# Fitting a nanobody to a dinitrogenase iron-molybdenum cofactor protein

How can a nanobody grip a surface where greasy side chains, acidic groups and loop backbone lie side by side? It must cover the nonpolar parts while giving partners to the polar groups it takes away from water. That was the problem at this site on a dinitrogenase iron-molybdenum cofactor protein from Eubacteriales.

The target: MKIAVTYENEQIFQHFGHCEAFKVYEVENSKVLSSQVVGTGGSGHEALAVFLKNLGVETLICGGIGGGARTALAQAGIELYPGASGNADEAVDALLKGNLAYDPDTMCNHHHEGGEHSCHGHGGSCSH

The starting nanobody: QVQLVESGGGLVQPGGSLRLSCAASGFPVSGALMTWVRQAPGKGPEWIADIILRLPTYRDDSTKGRFTISRDNAKNTLYLQMTSLKPEDTALYYCTARIGIPSLGPEPVEYRGPGTQVTVSS

This is the structural model for those sequences.
């Protein structure tokens, strides 16, 4: 199966809709067999969901994500693990061991509360 | 509150079949590493199989090909289909779950059910 992570500089990228690369992992028997960084060639949640579907991705680990993106990924049949952060390779390993810290209720929107690093107030929609 | 409750155990003849269930509440099985473990009296635990995402892994050579792990995300339930049962399969069977979501705490935690007894005897 294929697992993707929103990716920048070894880290999980926090803005799904603005993601310029994914790291795509081939997984079998709960082990990573290989991985590849793949450029998206564009942005926007509908285009990115189609891109992932065409790569045969079944599972996505990401940081912040909006409602439109969730809908697009669900329509593409992609299982979502949002609200993660840190090293991309470590996140995939943690997911396979049941150790990934993620938040199924993570929201990225223009009315971000808490933190002070709102998606729109700091130069990007979900940049935290 | 997290809860795991196993069922489907009982007395069965050699060569028989059973399907064990592990009903989960307080977290989604789809997001967890789910495991079947067995323990016979006077023995250590034996890890039979685990499942994460759609990826089963079978850990015990003596049950490979006879036991199948699966789950139903809509029913939030883990299963162990057992066939060709042998007296050596007599044990307490229990499930475990490992998951890392904020509503359950700051770190991933492992949960264990009380188990269901399987007895294979003529």
């Amino acid at each position: 199966m294929k697992i993707a992570v929103t990716y920048e500089n070894e880290q999980i990228f926090q803005h799904f809709g603005h993601c310029e690369a994914f790291k795509v992992y081939e997984v079998e028997n709960s082990k990573v067999l290989s991985s590849q960084v793949v450029g998206t060639g564009g942005s926007g949640h509908e285009a990115l969901a189609v891109f992932l579907k065409n790569l045969g991705v079944e599972t996505l680990i990401c940081g912040g994500i909006g409602g439109g993106a969730r809908t697009a990924l669900a329509q593409a049949g992609i299982e979502l693990y949002p609200g993660a952060s840190g090293n991309a390779d470590e996140a995939v390993d943690a997911l396979l061991k049941g150790n990934l810290a993620y938040d199924p209720d993570t929201m990225c929107n223009h009315h971000h509360e808490g933190g002070e690093h709102s998606c729109h107030g700091h130069g990007g929609s979900c940049s935290h | 509150q997290v809860q795991l409750v196993e069922s489907g155990g009982g007395l069965v003849q050699p060569g028989g079949s059973l399907r064990l269930s592990c009903a989960a509440s307080g977290f989604p099985v789809s997001g967890a590493l789910m495991t079947w473990v067995r323990q016979a009296p006077g023995k250590g635990p034996e890890w039979i199989a685990d499942i994460i995402l759609r990826l089963p892994t079978y850990r015990d050579d003596s049950t490979k090909g006879r036991f199948t792990i699966s789950r139903d995300n809509a029913k939030n339930t883990l299963y162990l289909q057992m066939t060709s049962l042998k007296p050596e399969d007599t044990a307490l069977y229990y499930c475990t779950a490992r998951i890392g979501i904020p509503s359950l705490g700051p770190e991933p935690v492992e949960y264990r059910g009380p188990g269901t007894q399987v007895t294979v005897s003529s």

Nothing was measured in a lab: every structure and outcome was a computed prediction. Numbering runs sequentially along each chain, without an antibody scheme. Each variant was made from the best design so far, its parent, beginning with a nanobody that had no reliable position on the target.

## Proline 102 to lysine

This CDR3 mutation ranked far better than the start. The nanobody now settled with Lys102 against target Ala101 and Tyr102, hydrogen bonding to the backbone of target Gly83 and pairing backbone to backbone with Tyr102. Proline is rigid and lacks a backbone NH, so removing it may have freed the loop to pair. This variant became the parent.

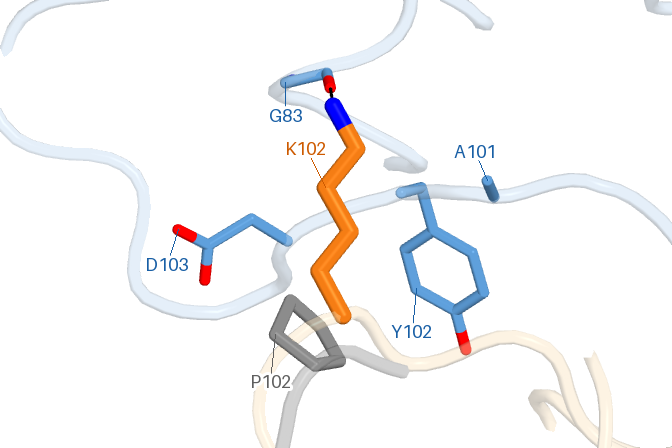
Proline 102 to lysine, old side chain gray and new orange, with target Gly83, Ala101 and Tyr102 in blue. Dashes in these pictures mark polar contacts in a single prediction; some don't hold up in repeat predictions, and the text doesn't count them.

## Leucine 33 to valine, arginine 98 to serine, proline 108 to valine

Together these made a far poorer predicted binder. In the parent, the three residues had rested on target Lys97, Gly98 and Asn99 respectively. The variant could not be placed reliably, and no single mutation could be blamed.

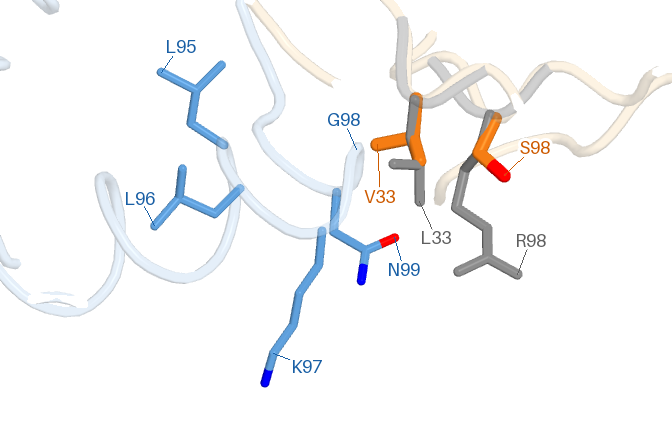
Leucine 33 to valine and arginine 98 to serine, overlaid on the parent's pose near target Lys97 and Gly98.

## Arginine 98 to glutamate

The charge reversal ranked far worse. Arg98 in CDR3 had lain against target Gly98, and with glutamate no convincing complex formed. Backbone carbonyls welcome arginine's hydrogen bond donors and disfavor an acid, which may have mattered beside this loop.

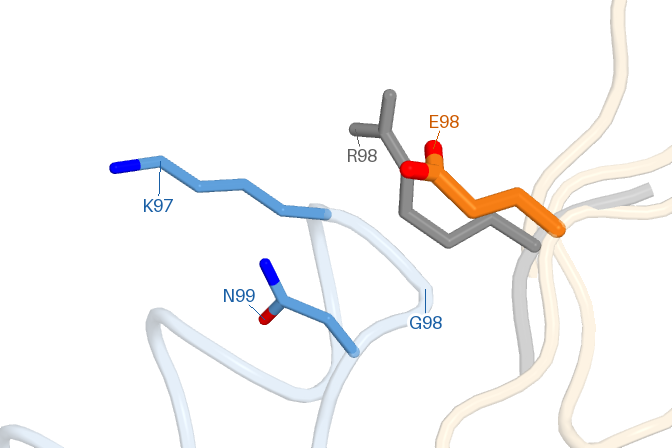
Arginine 98 to glutamate, with target Lys97, Gly98 and Asn99.

## Glycine 31 to valine, isoleucine 52 to aspartate

This pair was predicted to weaken binding greatly. Gly31 in CDR1 had grazed target Tyr81 and Tyr102, while Ile52 in CDR2 had leaned on target Leu96; now the whole placement was uncertain. A charge beside leucine was a plausible cost, though the valine could also have contributed.

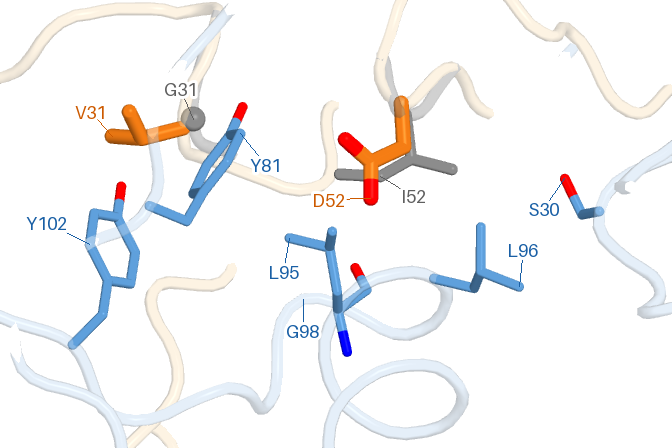
Isoleucine 52 to aspartate and glycine 31 to valine, overlaid on the parent's pose near target Tyr81, Leu96 and Tyr102.

## Leucine 55 to methionine

Methionine ranked better and was carried forward. It kept this CDR2 position's contacts with target Met1 and Val27 and also reached target Ser30, although binder Leu53 left target Ile3. The longer, flexible side chain probably fitted this largely nonpolar patch more easily.

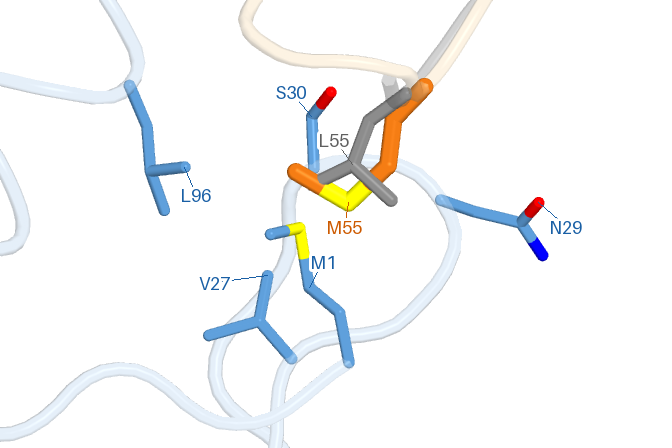
Leucine 55 to methionine, with target Met1, Val27 and Ser30.

## Glycine 31 to tyrosine, lysine 102 to methionine, proline 108 to glutamine

This variant ranked far worse. Binder Tyr31 gained packing against target Tyr81, and Gln108 a hydrogen bond to the backbone of target Asn99. Binder Met102 preserved the backbone pairing but lost the bond to target Gly83 and a contact with target Asp103. Losing lysine's amine may have outweighed the gains, but that mutation was not tested alone.

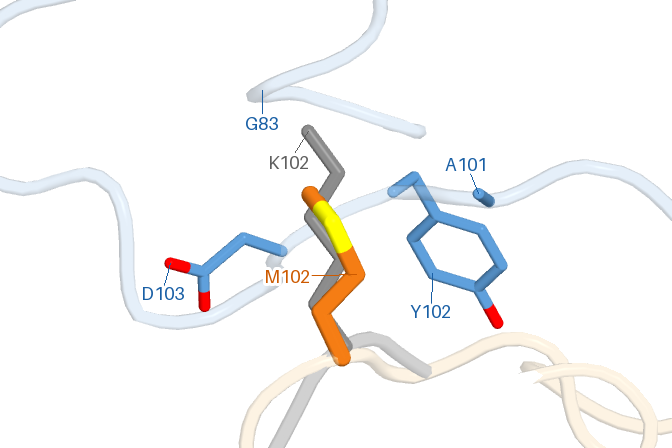
Lysine 102 to methionine, with target Gly83, Tyr102 and Asp103.

## Glycine 31 to arginine, isoleucine 99 to glutamate, glycine 100 to arginine

The result was a better predicted binder, and all three mutations stayed. Where glycine had offered little, Arg31 formed a salt bridge with target Glu79, and both packed against and hydrogen bonded to target Tyr81 and Tyr102. Arg100 kept glycine's backbone pairing with target Tyr102, stretched along target Asn99, Leu100 and Ala101, and bonded to the Asn99 backbone.

Binder Glu99 gave up isoleucine's backbone bond with target Gly98. The arginines' reach and polar tips plausibly paid for this and other losses, though the credit could not yet be divided.

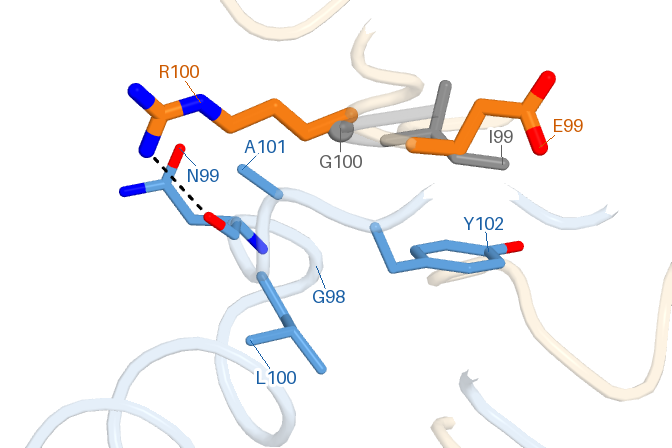
Glycine 100 to arginine and isoleucine 99 to glutamate, with target Gly98 through Tyr102.

## Valine 29 to isoleucine, proline 108 to alanine

These two were predicted to strengthen binding and gave the next parent. Binder position 29 had no persistent target contact before or after, and position 108 still only brushed the surface, so direct contacts explained little. Elsewhere, Ile52 reached target Leu95 and Arg98 hydrogen bonded to target Asn99, perhaps because the loops had resettled.

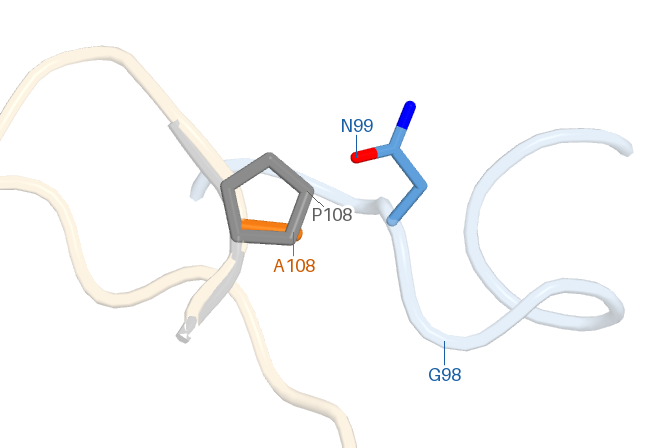
Proline 108 to alanine, with target Gly98 and Asn99.

## Arginine 31 to tyrosine, arginine 54 to histidine, arginine 98 to glutamate

Replacing these arginines ranked far worse. No dependable complex remained, whereas the parent had salt bridges from Arg31 to target Glu79 and from Arg54 to target Glu58, plus hydrogen bonds from Arg98 to target Lys97 and Asn99. Glutamate at 98 had already been very damaging alone, so the cost of the salt bridges stayed unclear.

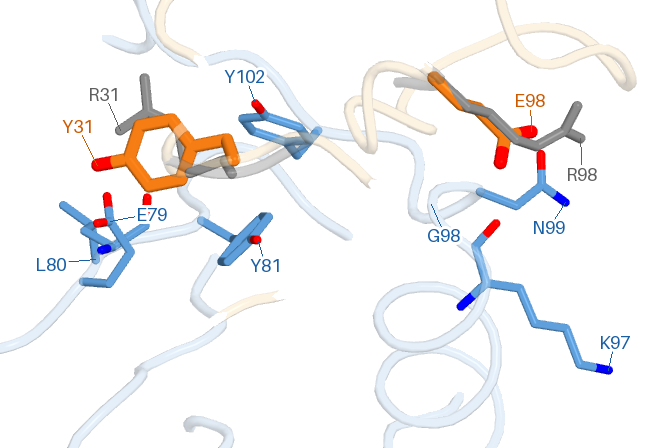
Arginine 31 to tyrosine and arginine 98 to glutamate, overlaid on the parent's pose near target Glu79, Tyr81, Lys97 and Asn99.

## Arginine 31 to histidine, leucine 53 to methionine

The ranking was essentially unchanged, so the parent stayed. His31 lacked the salt bridge but still lay against target Tyr81 and Tyr102 and bonded to the backbone of target Leu80. Met53 kept leucine's partners and added target Ile3. Either both mutations were tolerated or their effects canceled.

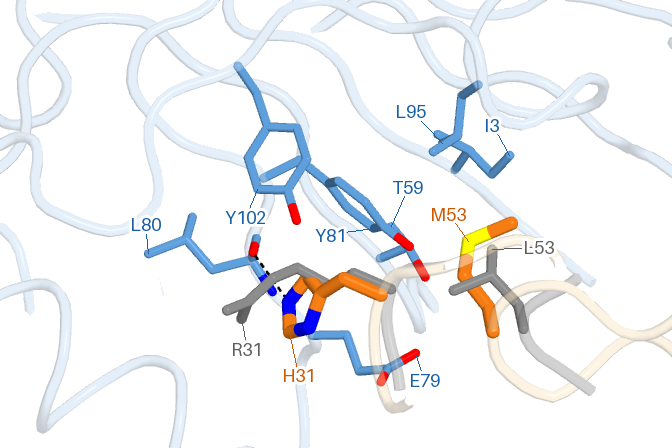
Leucine 53 to methionine and arginine 31 to histidine, with target Ile3, Glu79, Leu80 and Tyr81.

## Arginine 100 to glycine

Going back to glycine ranked worse. The backbone pairing with target Tyr102 survived, but the contacts along target Asn99 to Ala101 vanished. This reversal suggested that the arginine side chain contributed in its own right.

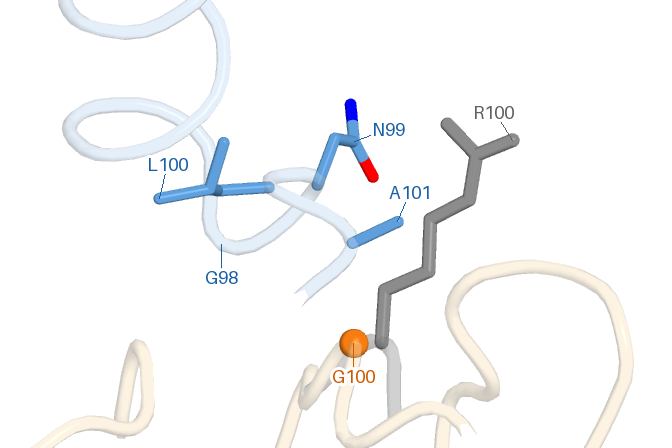
Arginine 100 to glycine, with target Asn99, Leu100 and Ala101.

## Leucine 53 to tyrosine

Tyrosine made a far poorer predicted binder. Leu53 in CDR2 had nestled among target Met1, Thr59, Tyr81 and Leu95. The ring lost the first two and met target Glu79 instead, while neighboring Ile52 and Arg54 also lost packing. It was probably too bulky or rigid for the space.

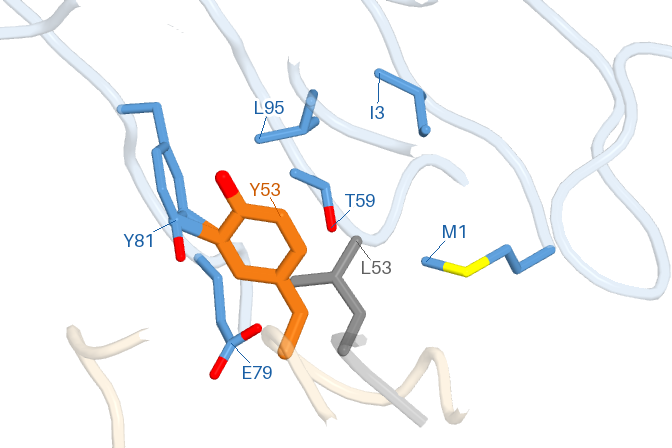
Leucine 53 to tyrosine, with target Met1, Thr59, Glu79, Tyr81 and Leu95.

## Serine 30 to threonine, leucine 53 to isoleucine, arginine 100 to tyrosine

This combination ranked far worse, with no trustworthy placement. Binder Ser30 had only skimmed target Glu79 and Tyr81, so altered branching at the well-packed position 53 and the loss of Arg100 were likelier causes, though neither was isolated here.

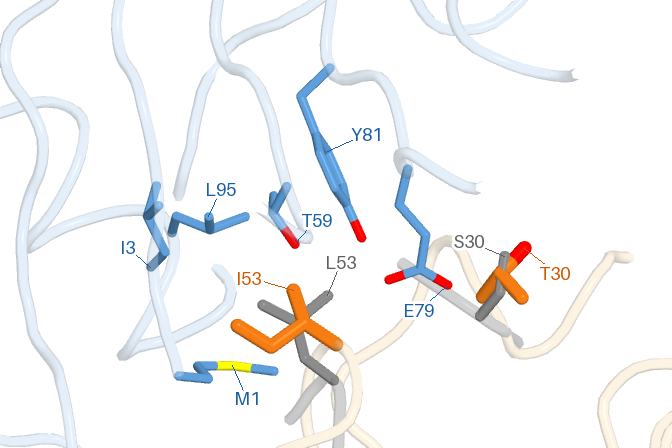
Leucine 53 to isoleucine and serine 30 to threonine, with target Met1, Thr59, Glu79 and Tyr81.

## Glutamate 99 to tyrosine

This single mutation was predicted to weaken binding sharply. Neither side chain did more than graze the target near Gly98. Yet binder Arg31 lost its salt bridge to target Glu79 and its backbone bond to target Tyr81, suggesting an indirect effect of CDR3 on the placement of CDR1.

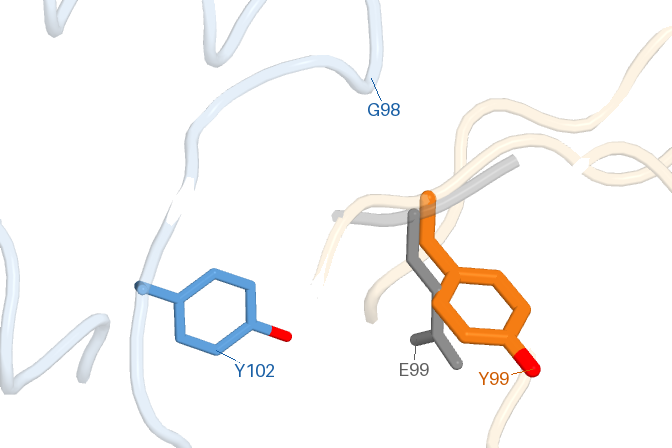
Glutamate 99 to tyrosine, with target Gly98 and Tyr102.

## Lysine 102 to tryptophan

Tryptophan ranked worse. It retained the bonds to target Gly83 and Tyr102 and added contacts with target Asp103, Gly121 and His122, but lost the parent's hydrogen bond to target Ser85. Broader contact apparently did not replace a flexible chain with a charged tip.

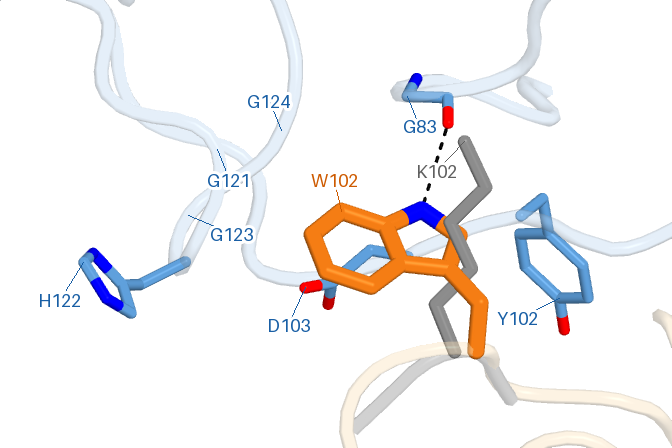
Lysine 102 to tryptophan, with target Gly83, Tyr102, Asp103 and His122.

## Arginine 100 to glutamine

With glutamine, the nanobody was a far poorer predicted binder. Gln100 turned toward target Leu95 and Gly98 and found new hydrogen bonds, but lost the backbone pairing with target Tyr102. Glycine had kept that pairing and cost less, so disturbing the backbone may have added to the penalty of losing arginine.

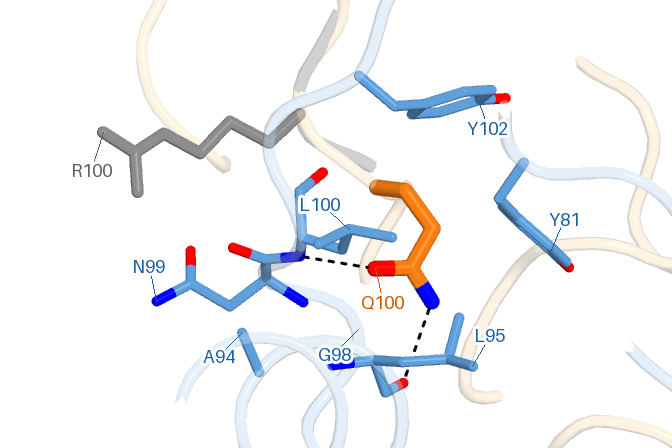
Arginine 100 to glutamine, with target Leu95, Gly98, Asn99 and Tyr102.

## What this target asks of a binder

The best design emerged from valine 29 to isoleucine and proline 108 to alanine, and inherited Arg31, Met55, Glu99, Arg100 and Lys102. It ranked far better than the start, with a confidently predicted interface.

Its sequence: QVQLVESGGGLVQPGGSLRLSCAASGFPISRALMTWVRQAPGKGPEWIADIILRMPTYRDDSTKGRFTISRDNAKNTLYLQMTSLKPEDTALYYCTARERIKSLGPEAVEYRGPGTQVTVSS

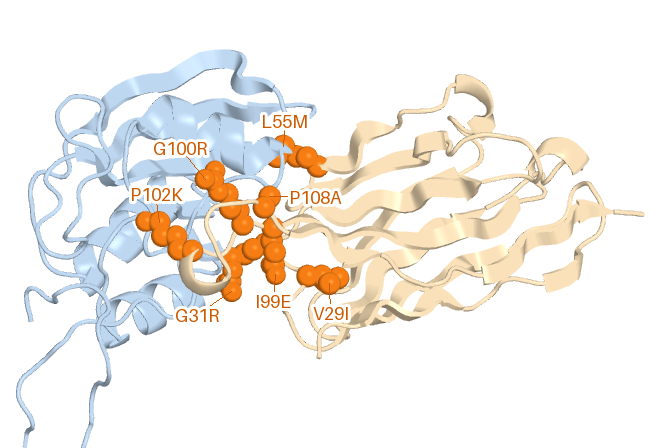
The final complex, target pale blue and nanobody pale orange, with side chains that differ from the start as orange spheres.

The predictions favored a CDR3 that paired its backbone with target Tyr102 through positions 100 and 102, with Ile101 resting on target Tyr102 and Pro104. Long, positively charged hydrogen bond donors suited this region: arginine at binder positions 98 and 100, and lysine at 102.

In CDR2, they favored nonpolar, nonaromatic side chains, with Ile52 and Leu53 against the target helix and Met55 over target Met1 and Val27. Binder Arg54 and Arg31 met the target's glutamates, although histidine at 31 was tolerated alongside methionine at 53.

They argued against proline or tryptophan at binder position 102, glutamate at 98, glycine or glutamine at 100, and tyrosine at 53 or 99. Extra contacts alone did not ensure a better ranking, and even a position that scarcely met the target could matter.